Engineer: A phenylalanine on a target helix, ringed by binder aromatics, marks this site on a bacterial DUF4143 domain-containing protein.

Target: MEWLQNAGIVNVCYGLENLELPLKGNYDPKQYKLYYKDIGLLIASLDREAQDDLRSNNNLGTYKGALYENIVGDMLVKQGYDLYFYRQDKLSIEMDFFVRNADSLIPVEVKANNSVSPSLNKLVKPDNKYSDIRFGIKLCAANIGFNGSILTLPYFTTFMLRRFLKERVMG

Starting 66-residue minibinder: MIDFLKLFLETEKNFDDEEKGIEYFMDFYRQYKEGNLPSDEQFEKFMELIEELKKDPEAFLAKYRQ

Co-folded model of the target and the binder:
């Protein structure tokens, strides 16, 4: 695994054990996901049926979630983030990414469509157990929106997130 | 610049066609990797929209929904 990361082929995303800062004190190095730094490698890693579907514009909904998640992950790394995710089956929570600023842990979910996000809702609801989480980000094919707890942003705004989170903190 | 600002406010329209949506996002990703995005102007406009949205989400949607 580490030689793939050192060769610049993949980004590694580690699973958090606890949803609190500091991130490096709360992850399990044995729990991880791999993303490609080069989207061409991601596409090449798909079987022939999937590659043909992408070229023919067929069944794109199945593949676009994986493509967008991989691209968002790489954009976060290129801004200087380490990648962390969270999965807790008993709580029915699954979150693609977590990032941080000076005092907040920010869940970031990449959605294939602009649907309800049960995991984000659980993490940001009033009286939640997560004192470091103040709001969440949903990246999807939607216009900019905010409901007091979840900021909905278009996928491509990922390239601005580190500047945004350093200079402004959502309440 | 006009395309960038419209993208913030018309994203749903640009992703109606899944093929066009994927191509559109891939183009942004390529430009980002090449160092062409974001400009300081683009970021400042983004922050203005976020602050407006934060203050009054309903007024924001009414103003920018066309």
């Amino acid at each position: 695994m580490e030689w793939l990361q050192n060769a610049g082929i993949v980004n590694v995303c580690y699973g958090l054990e606890n949803l609190e800062l500091p991130l490096k004190g709360n992850y399990d190095p044995k729990q991880y996901k791999l993303y490609y730094k080069d989207i061409g490698l991601l596409i090449a890693s798909l079987d022939r049926e999937a590659q043909d579907d992408l070229r023919s514009n067929n069944n794109l909904g199945t593949y676009k979630g994986a493509l967008y998640e991989n691209i968002v992950g790489d954009m976060l790394v290129k801004q200087g983030y380490d990648l962390y995710f969270y999965r807790q089956d008993k709580l029915s929570i699954e979150m693609d990414f977590f990032v941080r600023n000076a005092d907040s842990l920010i869940p970031v979910e990449v959605k294939a469509n602009n649907s309800v996000s049960p995991s984000l809702n659980k993490l940001v609801k009033p009286d939640n157990k997560y004192s470091d989480i103040r709001f969440g980000i949903k990246l999807c094919a939607a216009n900019i929106g905010f409901n007091g707890s979840i900021l909905t942003l278009p996928y491509f705004t990922t390239f601005m997130l580190r500047r945004f989170l350093k200079e402004r903190v959502m309440g | 610049m006009i395309d960038f600002l419209k993208l913030f406010l018309e994203t749903e329209k640009n992703f109606d066609d899944e093929e066009k949506g994927i191509e559109y996002f891939m183009d942004f990703y390529r430009q980002y990797k090449e160092g062409n995005l974001p400009s300081d102007e683009q970021f400042e406009k983004f922050m203005e929209l976020i602050e407006e949205l934060k203050k009054d989400p309903e007024a924001f949607l009414a103003k920018y929904r066309q």

Analyst: That is target F156. Every structure and binding outcome here is computed, not measured. Each variant is compared with the working design, the best so far, and only improvements carry forward.

Engineer: What does E18S, in the binder's second helix, do to binding?

Analyst: It weakens predicted binding. E18 rests against target L60 and hydrogen-bonds to the target G61 backbone. Serine may be too short to reach, but this variant has no reliable placement.

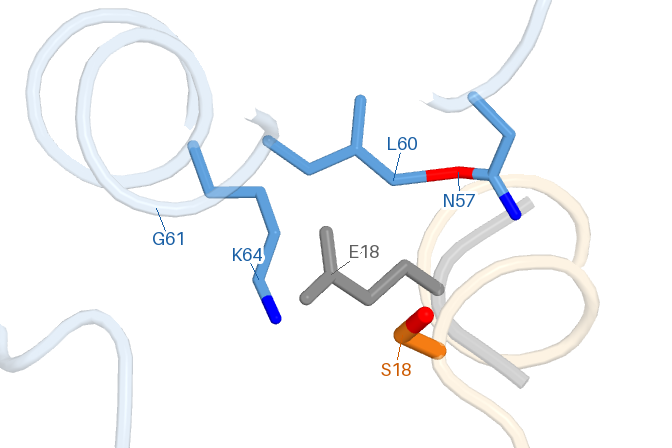
E18S near target L60 and G61, with the old side chain gray, the new orange and target residues blue. The close-ups each come from a single predicted structure, whose polar contacts are dashed; the discussion ignores those that don't recur across predictions.

Engineer: I'm worried M47V in helix three might wreck binding. Should I be?

Analyst: No, predicted binding seems unchanged. Methionine lies against target F164 and R168, while valine only grazes F164, so that reach appears dispensable here.

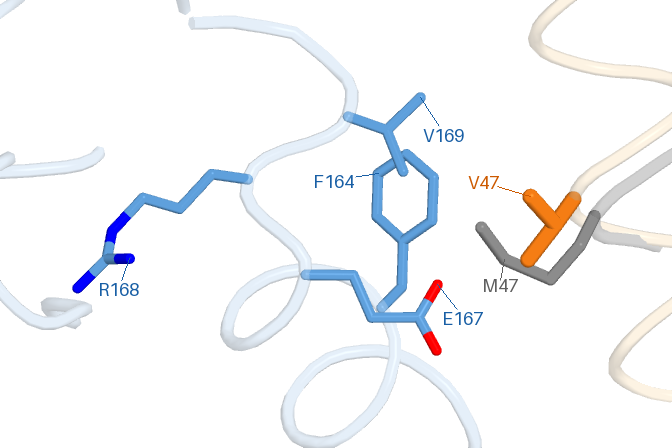
M47V near target F164 and R168.

Engineer: Is I22K in helix two enhancing, neutral or detrimental?

Analyst: Enhancing, as modelled, so it joins the working design. Isoleucine contacts target L60, K64 and Y68; lysine keeps Y68 and reaches target A141. Its longer, flexible chain may fit better, though contacts also shift elsewhere.

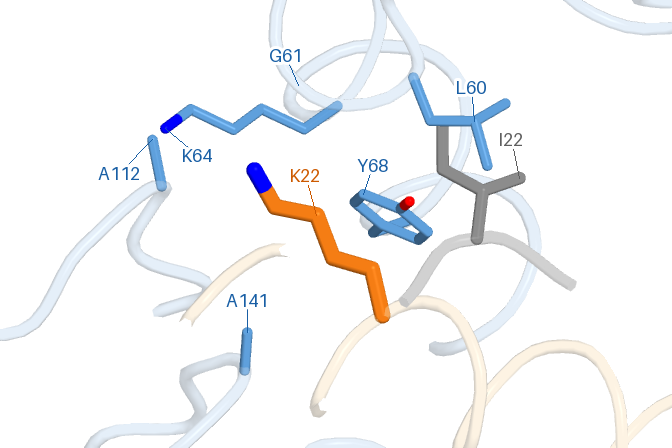
I22K near target L60, K64, Y68 and A141.

Engineer: What verdict would you give Y32F in helix two?

Analyst: Very unfavourable; predicted binding drops sharply. Tyrosine nestles against target M75, K78 and F159. Phenylalanine lacks only the hydroxyl, suggesting that group matters, but no dependable placement emerges to show why.

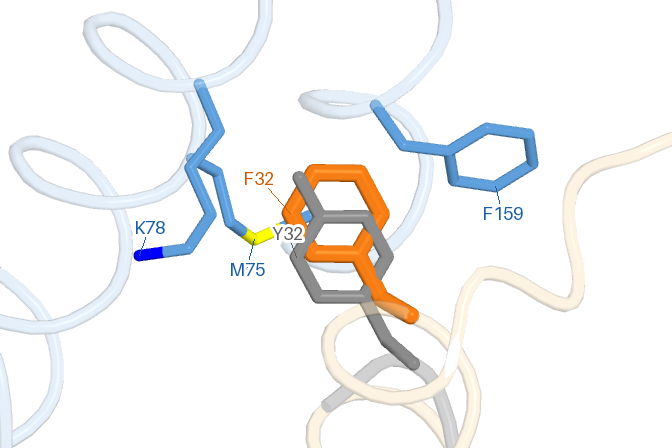
Y32F near target M75, K78 and F159.

Engineer: What does F46V in helix three do?

Analyst: It strengthens predicted binding and is kept. Valine retains target M160 and gives up T157, while binder F15 gains a backbone hydrogen bond with target N143. Less bulk may let neighbours settle closer.

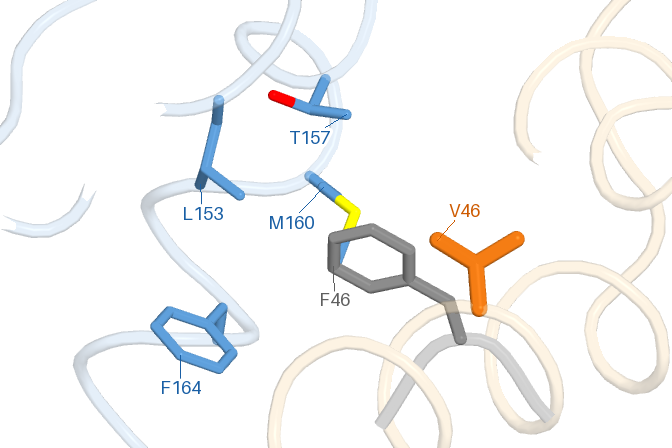
F46V near target T157 and M160.

Engineer: Should I worry about F25M in helix two?

Analyst: Yes, binding is predicted to worsen greatly. Methionine keeps target Y68, I71, Y155 and F156 but loses M75. A flat ring probably fills this aromatic pocket better than a flexible chain.

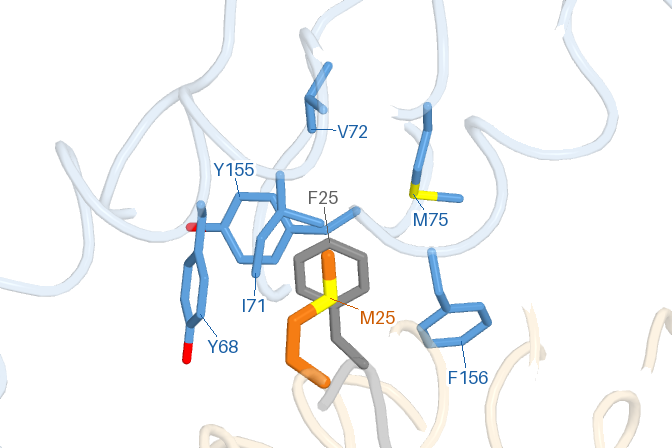
F25M near target Y68, I71, M75, Y155 and F156.

Engineer: How would you classify T11L in helix one with N14I in the following loop?

Analyst: Strongly detrimental, by prediction. Leucine keeps threonine's contacts with target P154 and F156, while position 14 loses a faint touch on target A142. Binder F4 also loses target T157 and M160. Neither swap can be blamed alone.

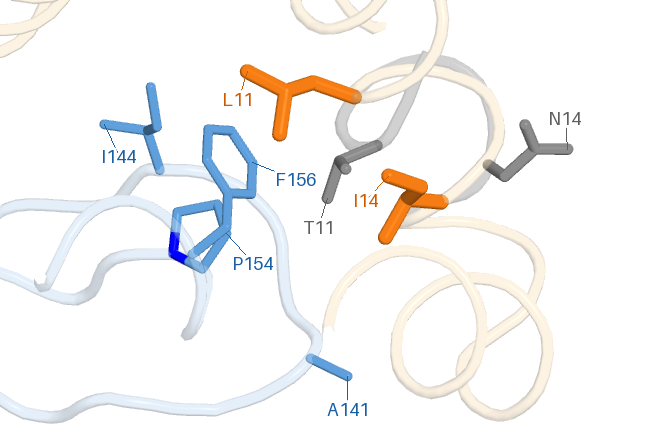
T11L and N14I near target A141, I144, P154 and F156.

Engineer: Your verdict on the loop swap F15G with K54M in helix three?

Analyst: Neutral; computed binding is flat. Glycine preserves the backbone bond to target N143. Position 54 keeps target F146 and trades M170 for L151 and F164. Opposing effects could be cancelling.

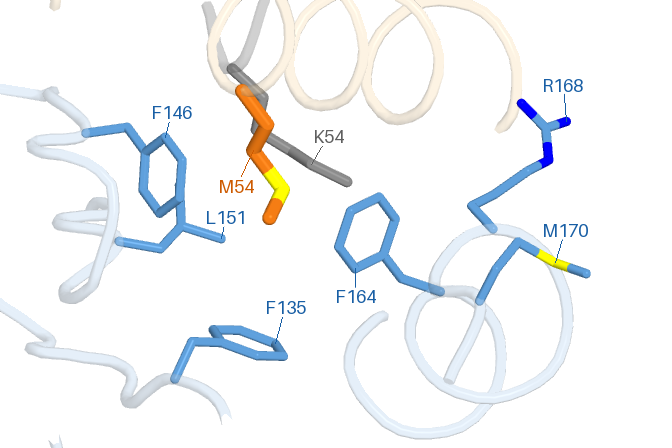
K54M near target F146, L151, F164 and M170.

Engineer: What do D17F in the loop and E19W in helix two do together?

Analyst: They greatly weaken predicted binding. D17 only brushes target A142, and E19 target K64, which hardly explains the loss. Two acids become bulky aromatics, but the variant cannot be placed reliably and their effects are not separated.

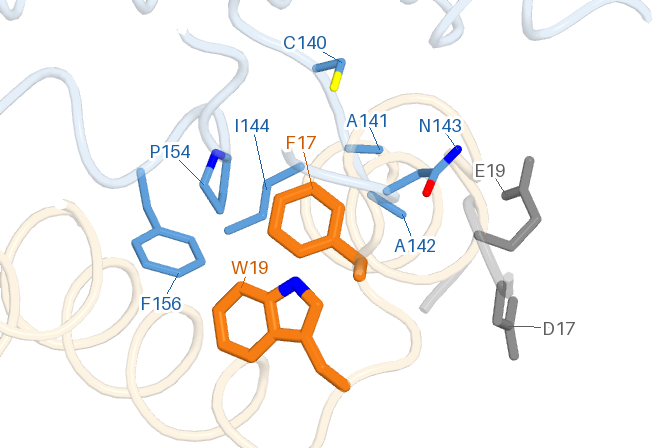
D17F and E19W laid onto the earlier design's pose, near target A141, A142 and N143.

Engineer: Is E44D in helix three cause for concern?

Analyst: No, it seems to leave modelled binding alone. The shorter acid keeps the salt bridge to target R163.

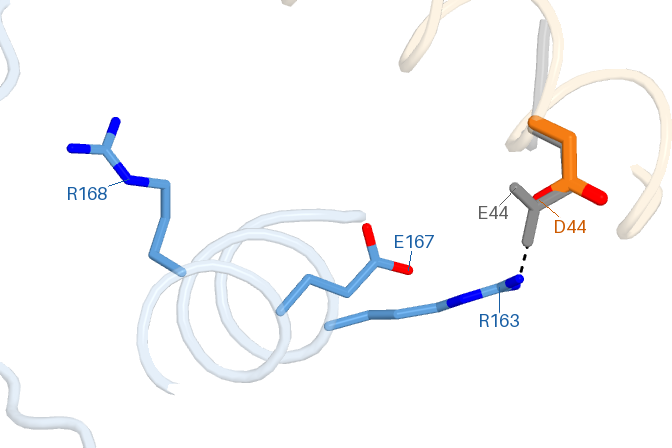
E44D near target R163 and E167.

Engineer: Classify L61K in helix four: enhancing, neutral or detrimental?

Analyst: Enhancing in the prediction, and carried forward. Both side chains merely skim target I144, so the contacts don't explain the gain.

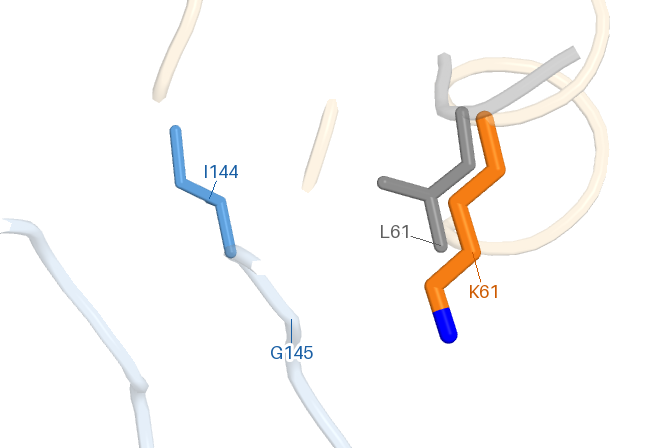
L61K near target I144 and G145.

Engineer: What verdict does F15G get alone?

Analyst: Unfavourable; expected binding goes down. The backbone bond to target N143 gives way to glancing contacts, perhaps because glycine loosens the loop. K54M may have compensated earlier, though the working design has since changed.

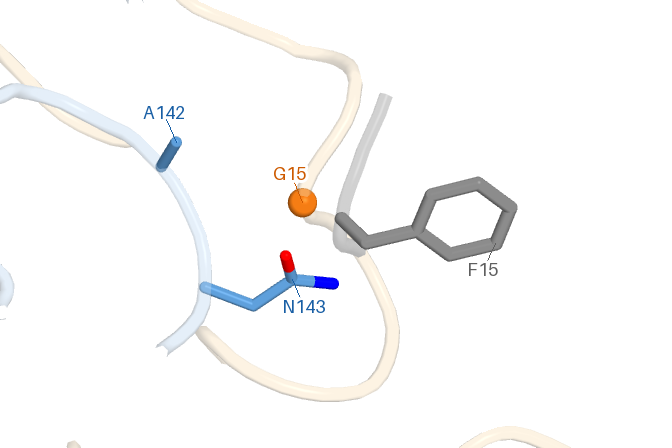
F15G near target A142 and N143.

Engineer: What do F43V and K54L, both in helix three, do?

Analyst: They strengthen predicted binding, and both stay. Valine keeps the ring's contacts with target F159, M160 and R163, while leucine keeps target F146 and adds L151. Binder E51 gains a salt bridge to target R168. Aliphatic side chains may suit this greasy stretch, but the credit belongs to the pair.

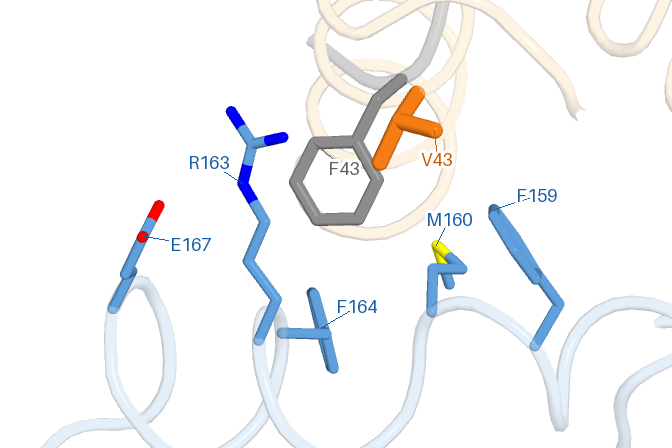
F43V near target F159, M160 and R163.

Engineer: Should F8L in helix one worry me?

Analyst: Yes, binding is predicted to worsen. Leucine holds target P154 and F156 but loses I144 and T157. A new backbone bond to target N143 apparently cannot replace the ring's broad coverage.

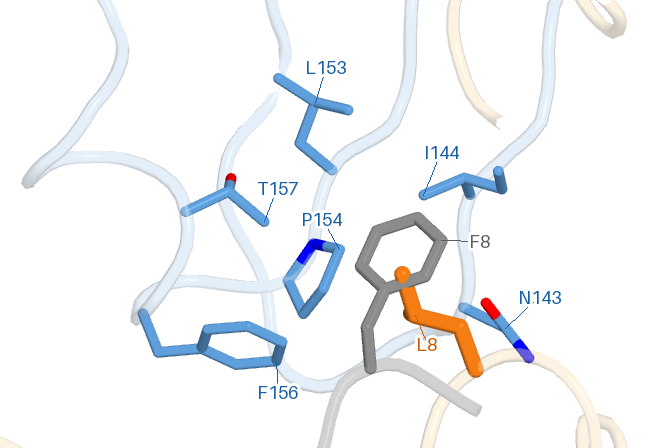
F8L near target I144, P154, F156 and T157.

Engineer: How would you class E12R in helix one?

Analyst: Detrimental, as computed. Both residues touch target I144 and hydrogen-bond to its backbone. Binder R65 loses its bond to target N143, possibly through repulsion from the added positive charge.

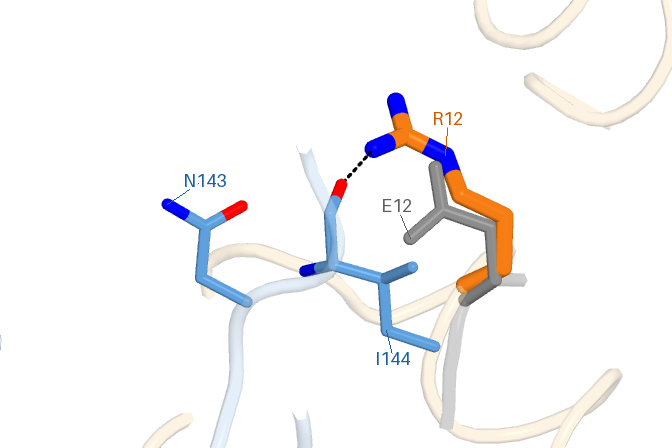
E12R near target N143 and I144.

Engineer: Your verdict on M26L in helix two?

Analyst: Neutral; predicted binding is flat. Methionine leans on target I71, whereas leucine only grazes it and target Y68, suggesting this contact contributes little.

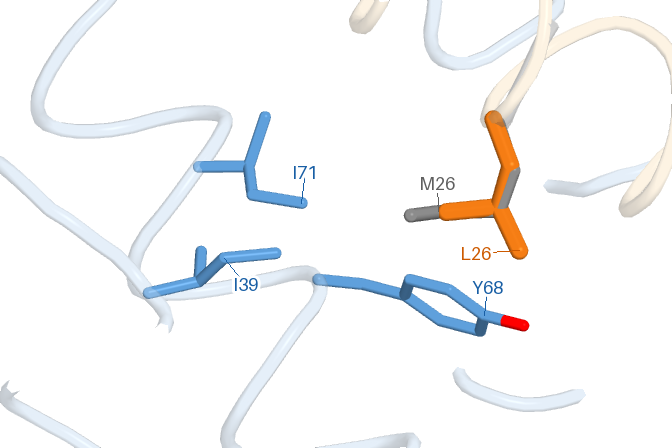
M26L near target Y68 and I71.

Engineer: What does R65Q in the binder's tail do?

Analyst: Nothing notable; modelled binding holds steady. Glutamine also hydrogen-bonds to target N143, so the charge seems unnecessary.

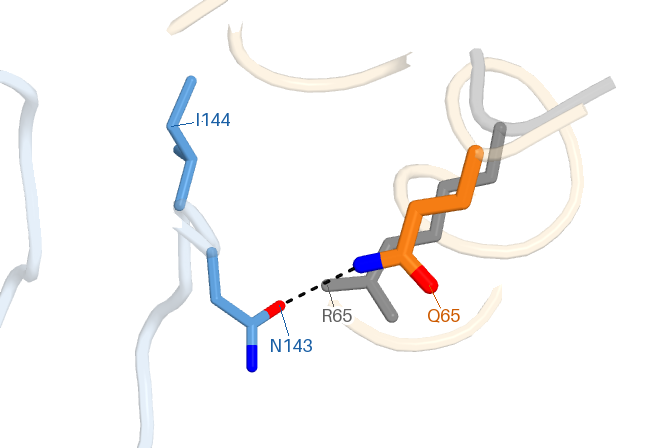
R65Q near target N143 and I144.

Engineer: I'm worried about F25R in helix two. Should I be?

Analyst: Yes, predicted binding is far worse. Arginine keeps target Y155 and F156 and bonds to the target A141 backbone, but abandons target Y68 and I71. As with methionine, losing the ring probably hurts, and burying a charge may add a cost.

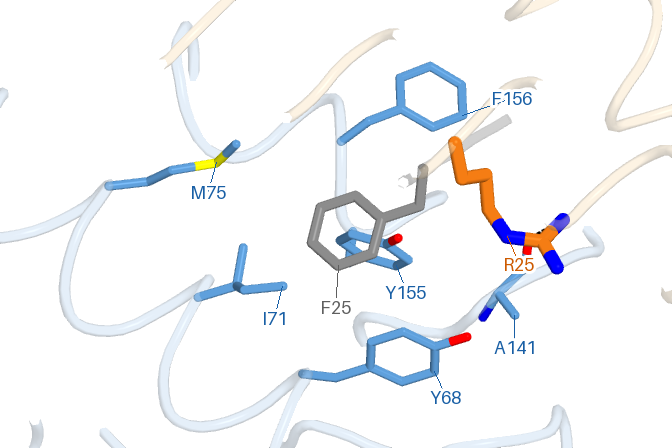
F25R near target Y68, I71, A141, Y155 and F156.

Engineer: Which design ranks best overall?

Analyst: The one carrying I22K, F43V, F46V, K54L and L61K. It is predicted to bind far better than the start, with a confidently modelled interface.

Its sequence: MIDFLKLFLETEKNFDDEEKGKEYFMDFYRQYKEGNLPSDEQVEKVMELIEELLKDPEAFKAKYRQ

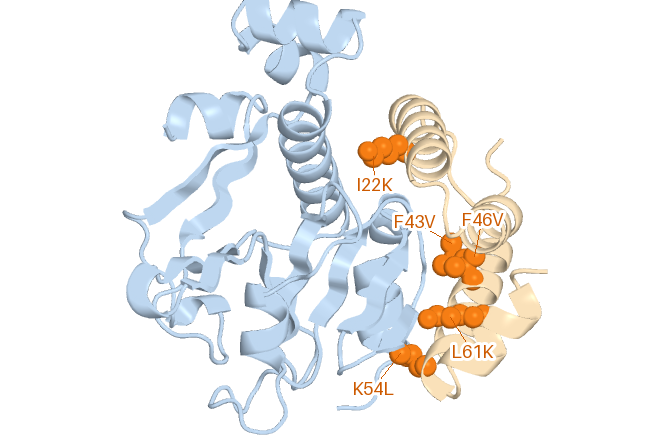
The whole final complex, target pale blue and binder pale orange, with side chains that differ from the start as orange spheres.

Engineer: What does this target want from a binder?

Analyst: The predictions favour an aromatic centre: binder F8 and F25 against target F156 and its neighbours, and binder Y32, hydroxyl included, by target M75, K78 and F159. Along helix three they favour aliphatic side chains, with V46 on target M160 and V43 paired with L54. Lysine is preferred to the original hydrophobic residues at binder positions 22 and 61.

Around that centre, they favour keeping binder E12, E18 and F15, with hydrogen bonds to the target's loops, and acids facing target R163 and R168. Binder positions 26, 44, 47 and 65 tolerate modest swaps. They disfavour removing the rings at 8 or 25, reversing the charge at 12, glycine alone at 15, and the paired hydrophobic swaps at 11 and 14 or 17 and 19.